A binder for this site on pyridoxamine 5'-phosphate oxidase from Synergistota must cover a chemically mixed surface. Nonpolar side chains lie beside hydroxyls, positive charges and exposed backbone, and any polar group that loses its water needs a new hydrogen-bonding partner.

Target sequence: MRRLQEREREIAATVLGLLETQHVGVLGTYGSGSPYCSLVGFSFEPGLERLYFATTRATRKYANLSETGRVALLVDNRANREEDLHEASALTAVGPVRELAGPERERAAAVHKARHPSLADFVDSPTTALLALDAERYFLVRRFQEVMVLEIAP

Starting binder, 70 residues: DYLEAIKKVDLSGLSEEEKQTFYDLAEDLSYMKGYLDPEEYAAEAAVYLEQARKQSEKVYKALKEFLEIS

The predicted pose of the binder on its target:
Amino acid sequence: MRRLQEREREIAATVLGLLETQHVGVLGTYGSGSPYCSLVGFSFEPGLERLYFATTRATRKYANLSETGRVALLVDNRANREEDLHEASALTAVGPVRELAGPERERAAAVHKARHPSLADFVDSPTTALLALDAERYFLVRRFQEVMVLEIAP
Amino acid sequence: DYLEAIKKVDLSGLSEEEKQTFYDLAEDLSYMKGYLDPEEYAAEAAVYLEQARKQSEKVYKALKEFLEIS
């Protein structure tokens, strides 16, 4: 029991460290029978339960997430070098996604703008959706073949 | 900067699918520009331009205009 709780805290600390140090991730969406990967700037709540990203509503990522309501977000610290196979860390957060509106949108926008001040006008544009990923679990890969899972919501 | 560039690009001749592809590529490139050094960004932009050309000359021209503005 104690060892399992310590391991969960270590995994969570590593996940938080990646989220704190990285700014752009790869968003995985699915729609019309096809997966699609694209880039987003992200922000997050420190409890690891929720991540935010913004996109124009005219994009394929928006059409896909509107259709299927679930996404994956990959965040890593790789520089696409040979040593990355053994030294880098990557996480994938998975869960349902929803478009934010009203007071909840305003609170998330403040978090997102604090993380990405250069995106403030983009976030405030009427053509921009602000999305919340309600993280159900994180998959963490560290060192070659070290795979760990952190469950957030049942 | 991104919003200003997008406003200046003429998309009127593009189909809805072509517009979607344009927004996909332009948004990706705007995120890359923030986090890649200029030489790496230029290489990625060239790859994205060639992808656009293979799909639609209209998307290629729109994306090229976007890159010149931004």

Every structure and outcome here is a computational prediction of the interface, not a laboratory measurement.

The binder's second helix makes most of the starting contacts, running from target R60 to target V24, while its first helix meets target F122. Each round makes substitutions in the binder and compares the result with the incumbent, the best design so far.

## Round 1: positions 3, 20, 27

With L3->H + Q20->H + E27->D, the design ranks far lower. Binder E27 originally hydrogen-bonds to target T55 and T56 and forms a salt bridge with K61. Aspartate keeps the charge but may lack the reach. The variant has no reliable placement, so its contacts cannot test this idea.

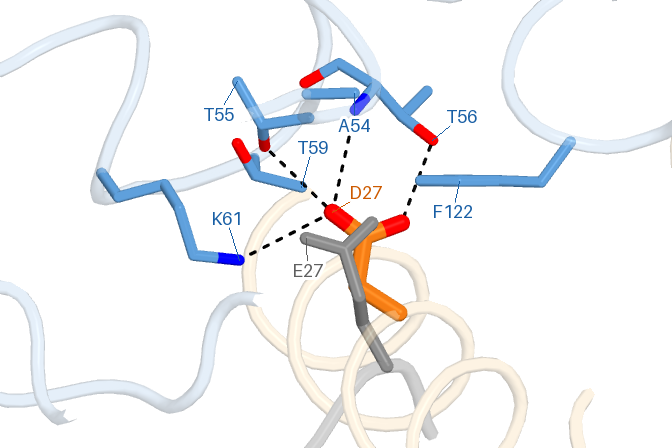
E27->D near target T55, T56 and K61, with the old side chain gray, the new one orange and target residues blue. Each close-up shows one of several predicted models, with close polar atoms joined by dashes; some don't hold up in repeat predictions, and the text doesn't count them.

## Round 2: positions 2, 28, 35

Y2->I + D28->N + Y35->R is predicted to weaken binding greatly. The substitutions remove aromatic rings that lie against target F122, H23 and V24, and neutralize a carboxylate that accepts a hydrogen bond from the target L39 backbone. No dependable arrangement emerges to separate their effects.

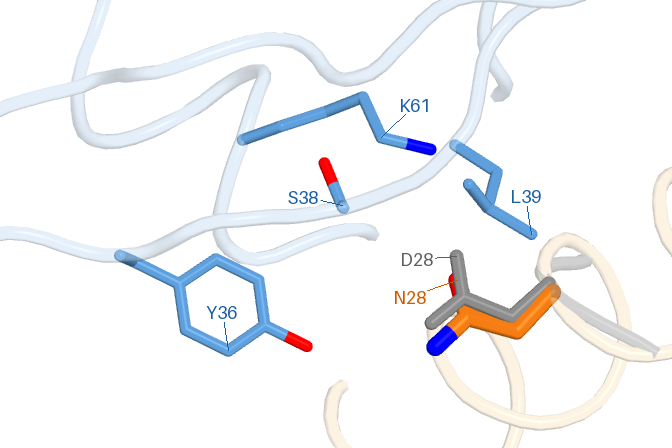
D28->N near target S38 and L39, with the variant overlaid on the earlier pose.

## Round 3: positions 27, 28, 31

Under E27->S + D28->T + Y31->W, the modelled interface deteriorates severely. Two acids become short alcohols, and tryptophan replaces a tyrosine that hydrogen-bonds to the target A54 backbone. Disturbing so much polar bonding plausibly explains why the binder's position becomes uncertain.

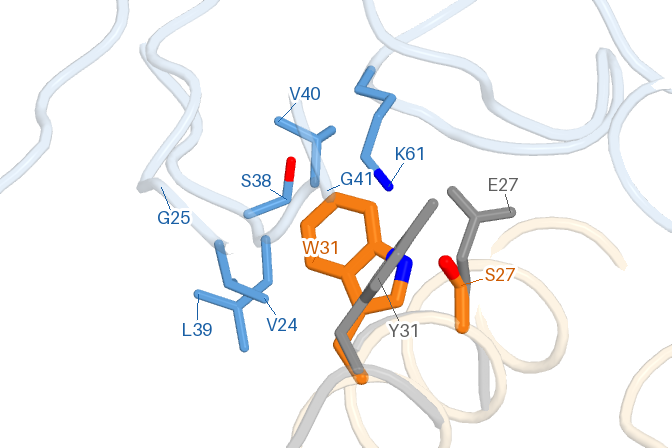
Y31->W and E27->S near target L39, V40, G41 and K61, with the variant overlaid on the earlier pose.

## Round 4: positions 3, 20, 23

L3->F + Q20->L + Y23->H ranks higher and becomes the incumbent. Binder F3 keeps contact with target F122 and S125, exchanging D121 for T56. Binder L20 gives up glutamine's hydrogen bond to target R60 but still rests against it and T59, while binder H23 adds target T59 to the A58 contact.

Target R60 also changes partners, losing its salt bridge with binder D24 and gaining one with binder E17. Leucine may suit the arginine's hydrocarbon stem while an acid satisfies its charged tip, though no substitution can be credited alone.

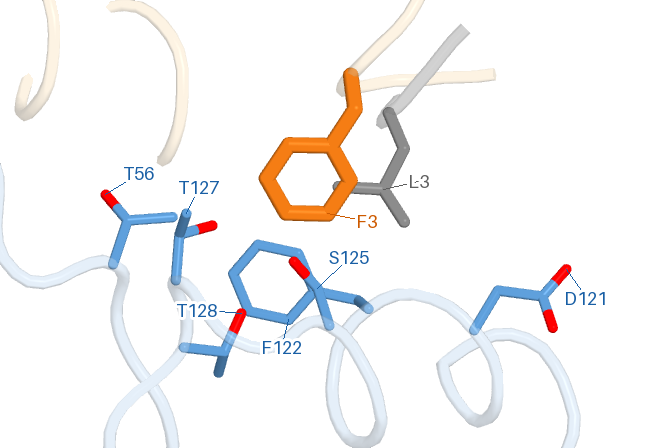
L3->F among target T56, F122 and S125.

## Round 5: positions 2, 21, 31

Y2->I + T21->Y + Y31->W ranks much lower. Binder I2 no longer holds target F122, and binder Y21 leans on target R60 without threonine's hydrogen bond. Binder W31 touches more of the target, including V24 and H116, but loses the bond to the A54 backbone. Wider contact may be poor compensation for lost hydrogen bonds.

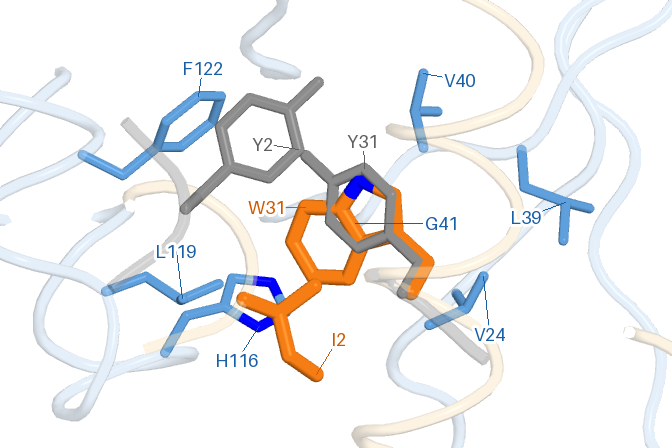
Y31->W and Y2->I near target L39, H116, L119 and F122.

## Round 6: positions 20, 23, 28

The modelled interface deteriorates sharply with L20->Q + H23->Y + D28->E. Two positions revert to their starting residues: binder Q20 retains contact with target T59 and R60, but binder Y23 loses T59. Binder E28 stays beside target L39 without bonding to its backbone, perhaps because the extra methylene misplaces the carboxylate.

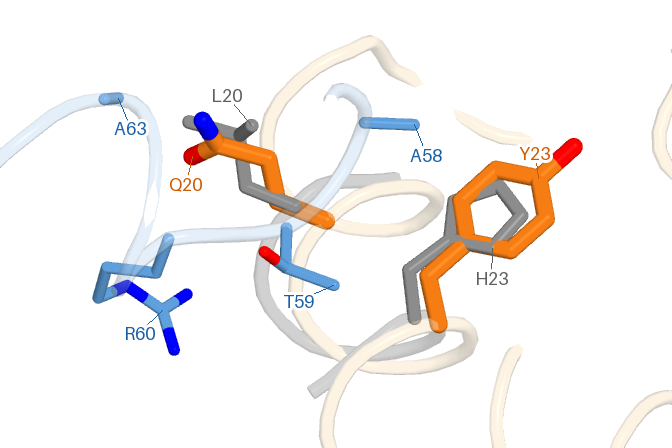
L20->Q and H23->Y beside target A58, T59 and R60.

## Round 7: positions 20, 23, 32

L20->D + H23->Q + M32->F brings a large drop in rank. Binder Q23 and F32 keep their predecessors' contacts, but binder D20 loses target R60, as does the backbone hydrogen bond from binder E17. An acid near an arginine does not guarantee a salt bridge, and leucine's nonpolar surface may be more useful here.

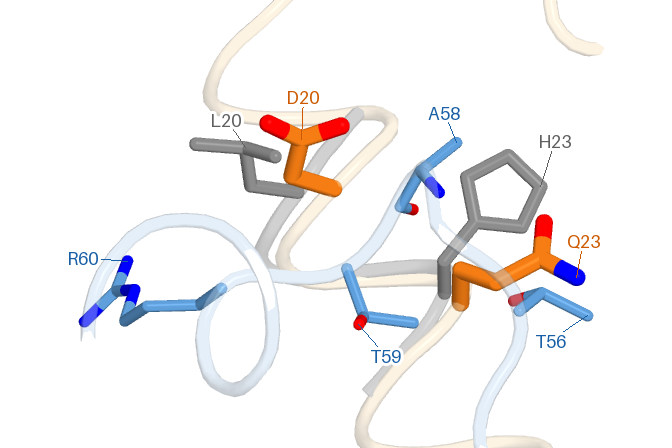
L20->D and H23->Q beside target A58, T59 and R60.

## Round 8: positions 3, 28, 35

For F3->W + D28->E + Y35->F, predicted binding weakens substantially. Binder W3 loses target T56 and F122 and meets S125 and T127, suggesting that the larger ring fits differently. Binder F35 has no hydroxyl to maintain the incumbent's hydrogen bond to target H116. Binder E28 keeps the target L39 backbone bond this time, so glutamate does not always break it.

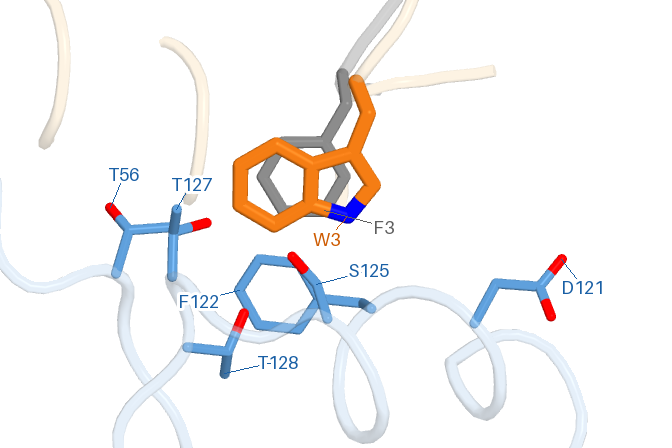
F3->W near target F122, S125 and T127.

## Round 9: positions 2, 17, 24

Y2->M + E17->W + D24->W places the design far below the incumbent. Binder E17 and D24 form salt bridges with target R60 and K61, respectively, and D24 also bonds to their backbone. Tryptophan offers no negative charge and much more bulk, a likely reason why the prediction cannot settle on a placement.

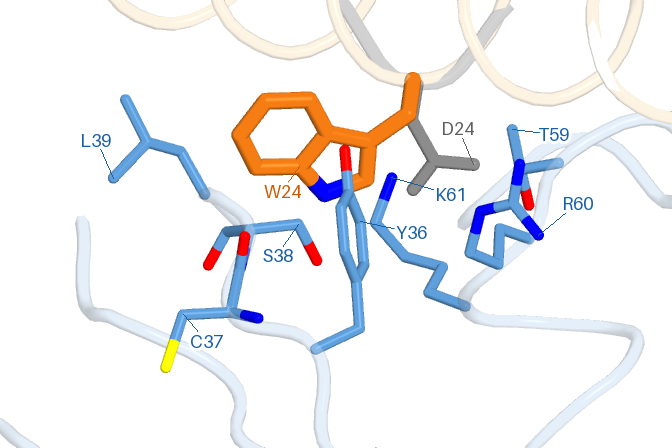
D24->W near target Y36, R60 and K61, with the variant overlaid on the earlier pose.

## Round 10: positions 21, 24, 35

T21->W + D24->Q + Y35->Q ranks far lower. The binder adopts a different pose, with Q24 bonding to the target L39 backbone, formerly the job of binder D28. Binder W21 only grazes target V24 and L39 through G41, and binder Q35 brushes target A58. The replaced polar groups may have helped fix the helix's orientation.

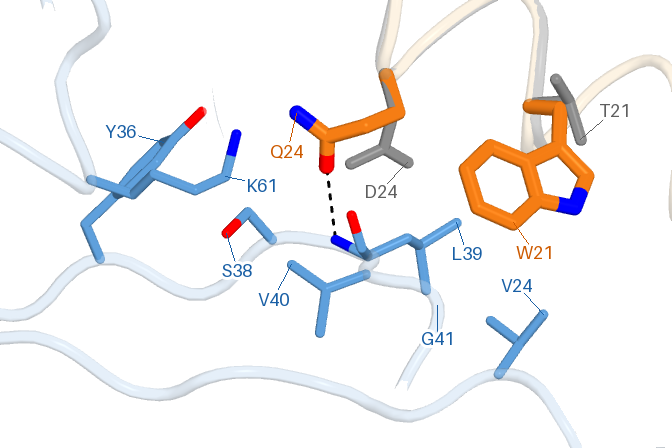
D24->Q and T21->W near target V24, S38 and L39, with the old binder overlaid on the new pose.

## Round 11: positions 17, 30, 32

E17->D + S30->M + M32->L is predicted to strengthen binding, and all three are carried forward in the new incumbent. Binder D17 preserves the salt bridge and backbone hydrogen bond with target R60, and binder L32 still meets target L39.

Binder S30 had no persistent contact, whereas M30 reaches target F122, which binder E27 now also touches. A flexible, nonpolar methionine is well suited to covering an aromatic ring. That is a plausible source of the gain, although it is not isolated.

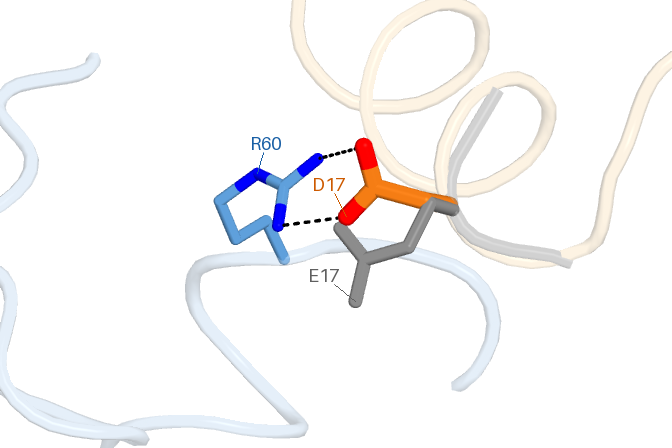
E17->D beside target R60.

## Round 12: positions 1, 20, 54

D1->S + L20->F + K54->R leaves the rank essentially unchanged, and the incumbent stays. Binder positions 1 and 54 make no lasting target contact before or after. Binder F20 adds target A58 and A63 to T59 and R60, so a ring appears tolerated here without evident benefit.

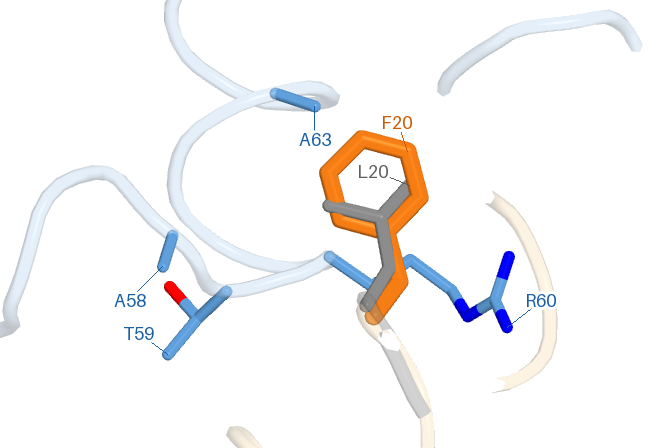
L20->F among target A58, T59, R60 and A63.

## Round 13: positions 17, 27, 32

With D17->E + E27->D + L32->W, the modelled interface deteriorates markedly. Binder D27 keeps its bonds to target T55 and K61 but loses T56 and F122, consistent with insufficient reach. Binder E17 retains the salt bridge to target R60 without the backbone bond, and binder W32 still meets target L39. Binder F3 also slips off target T56 and F122.

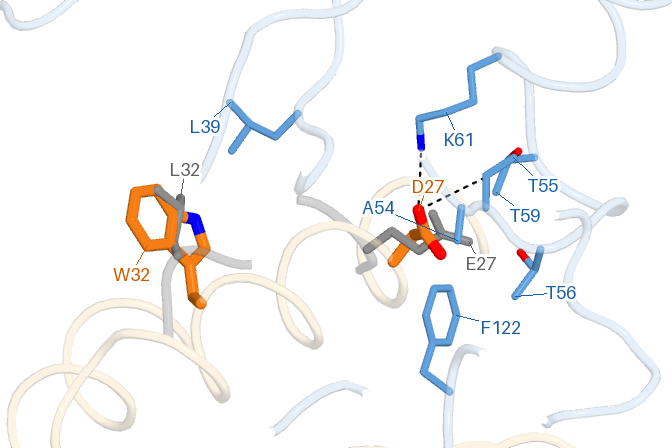
E27->D and L32->W near target L39, T55, T56 and K61.

## Round 14: positions 20, 24, 32

L20->W + D24->A + L32->V falls far down the ranking. Alanine cannot reproduce binder D24's bonds to target R60 and K61, while tryptophan adds bulk beside target T59 and valine offers less reach toward target L39. Without a credible placement, the cause remains open.

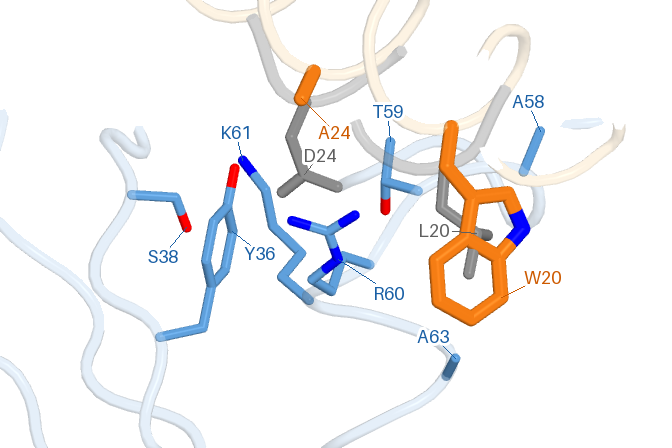
D24->A and L20->W near target T59, R60 and K61.

## Round 15: positions 20, 24, 28

Binding is predicted to weaken greatly with L20->S + D24->M + D28->N. Serine strips away nonpolar surface next to target R60, and the other substitutions remove charges that faced target K61 and the L39 backbone. These losses together may be why the binder finds no well-defined position.

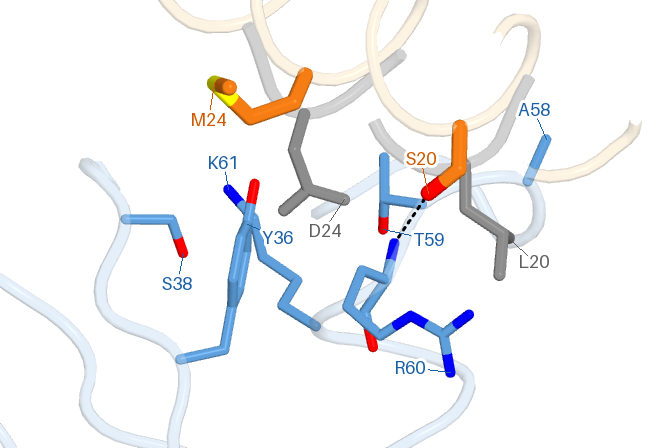
D24->M and L20->S near target Y36, R60 and K61.

## Round 16: positions 24, 31, 35

D24->M + Y31->N + Y35->Q ranks far beneath the incumbent. Besides the aspartate, it removes tyrosines that cover target L39, L119 and V24 and bond to A54 and H116. Amides can form hydrogen bonds but probably cannot replace the rings' reach and surface. The modelled pose is too uncertain to interpret.

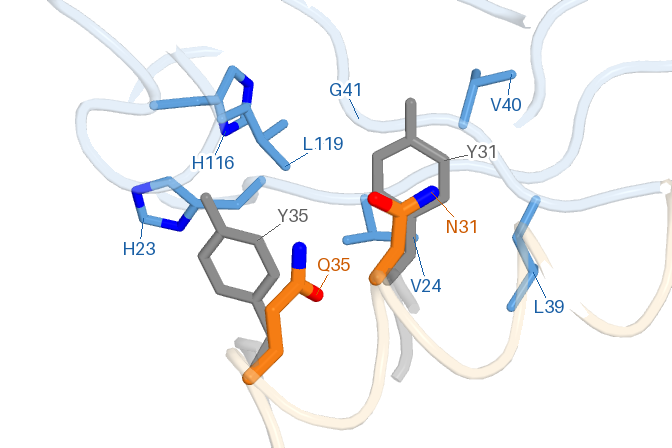
Y31->N and Y35->Q near target V24, L39 and H116, with the variant overlaid on the earlier pose.

## Round 17: positions 3, 32, 35

F3->N + L32->F + Y35->H ranks lower. Binder N3 gains a hydrogen bond to target S125 but abandons T56 and F122. Binder H35 keeps target V24 while losing target H23 and H116, and binder F32 stays against target L39. The new polar bond seems insufficient to repay these losses.

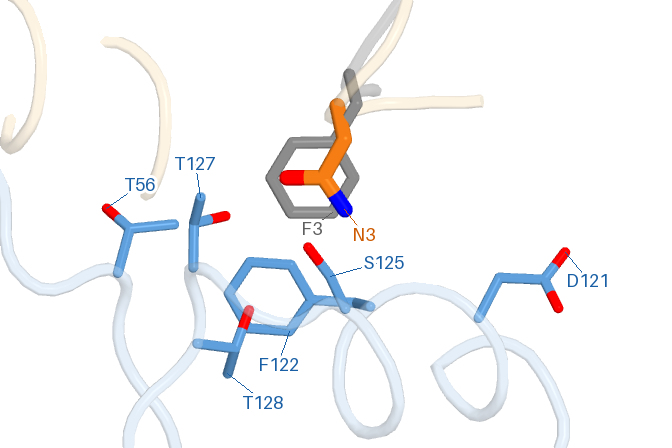
F3->N near target T56, F122 and S125.

## Round 18: positions 20, 27, 31

Under L20->E + E27->K + Y31->F, the modelled interface deteriorates drastically. Binder K27 would set a positive charge against target K61, binder F31 lacks the hydroxyl for the target A54 backbone, and binder E20 replaces a nonpolar contact with a charge. Each could contribute, but no trustworthy pose distinguishes them.

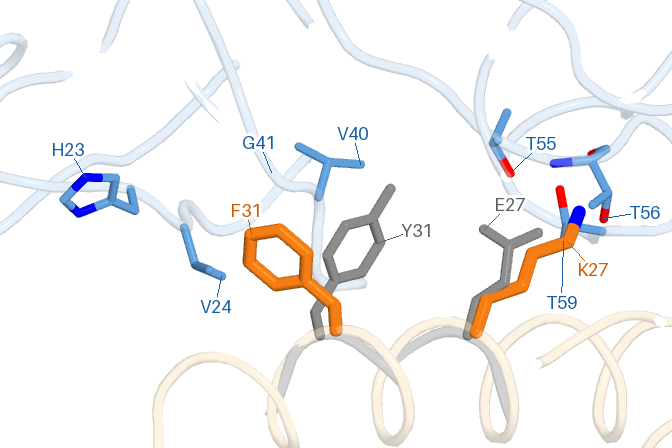
Y31->F and E27->K near target V40, G41, T55 and T56, with the variant overlaid on the earlier pose.

## What the target wants

The best design comes from round 11. It carries L3->F + E17->D + Q20->L + Y23->H + S30->M + M32->L, ranks far higher than the start and has a confidently predicted interface.

Final binder: DYFEAIKKVDLSGLSEDEKLTFHDLAEDLMYLKGYLDPEEYAAEAAVYLEQARKQSEKVYKALKEFLEIS

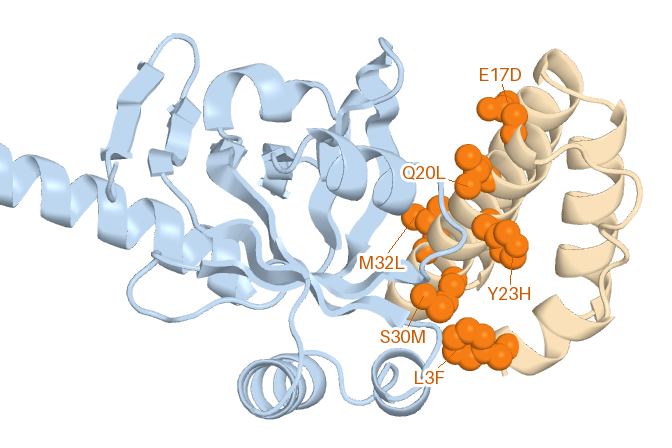
The final complex, with the target pale blue, the binder pale orange and side chains that differ from the start as orange spheres.

Because substitutions come in groups, the preferences at individual positions are inferences. The predictions favor a row of acids along the binder's second helix: D17 for target R60, D24 for K61 and the neighboring backbone, the longer E27 for T55, T56 and K61, and D28 for the L39 backbone. Binder Y31 and Y35 supply both nonpolar rings and hydroxyls, bonding to target A54 and H116.

Around this core, they favor binder Y2, F3 and M30 against target F122, leucine or phenylalanine at binder position 20 against target R60, and binder L32 against target L39. Binder H23 covers target A58 and T59, and binder T21 adds a hydrogen bond to target R60.

The predictions argue against removing or reversing the central negative charges, shortening binder E27, replacing the tyrosines or putting an acid at binder position 20. Every variant that introduces tryptophan also ranks far lower. At this site, added bulk appears to be worth less than keeping each polar group within reach of its partner.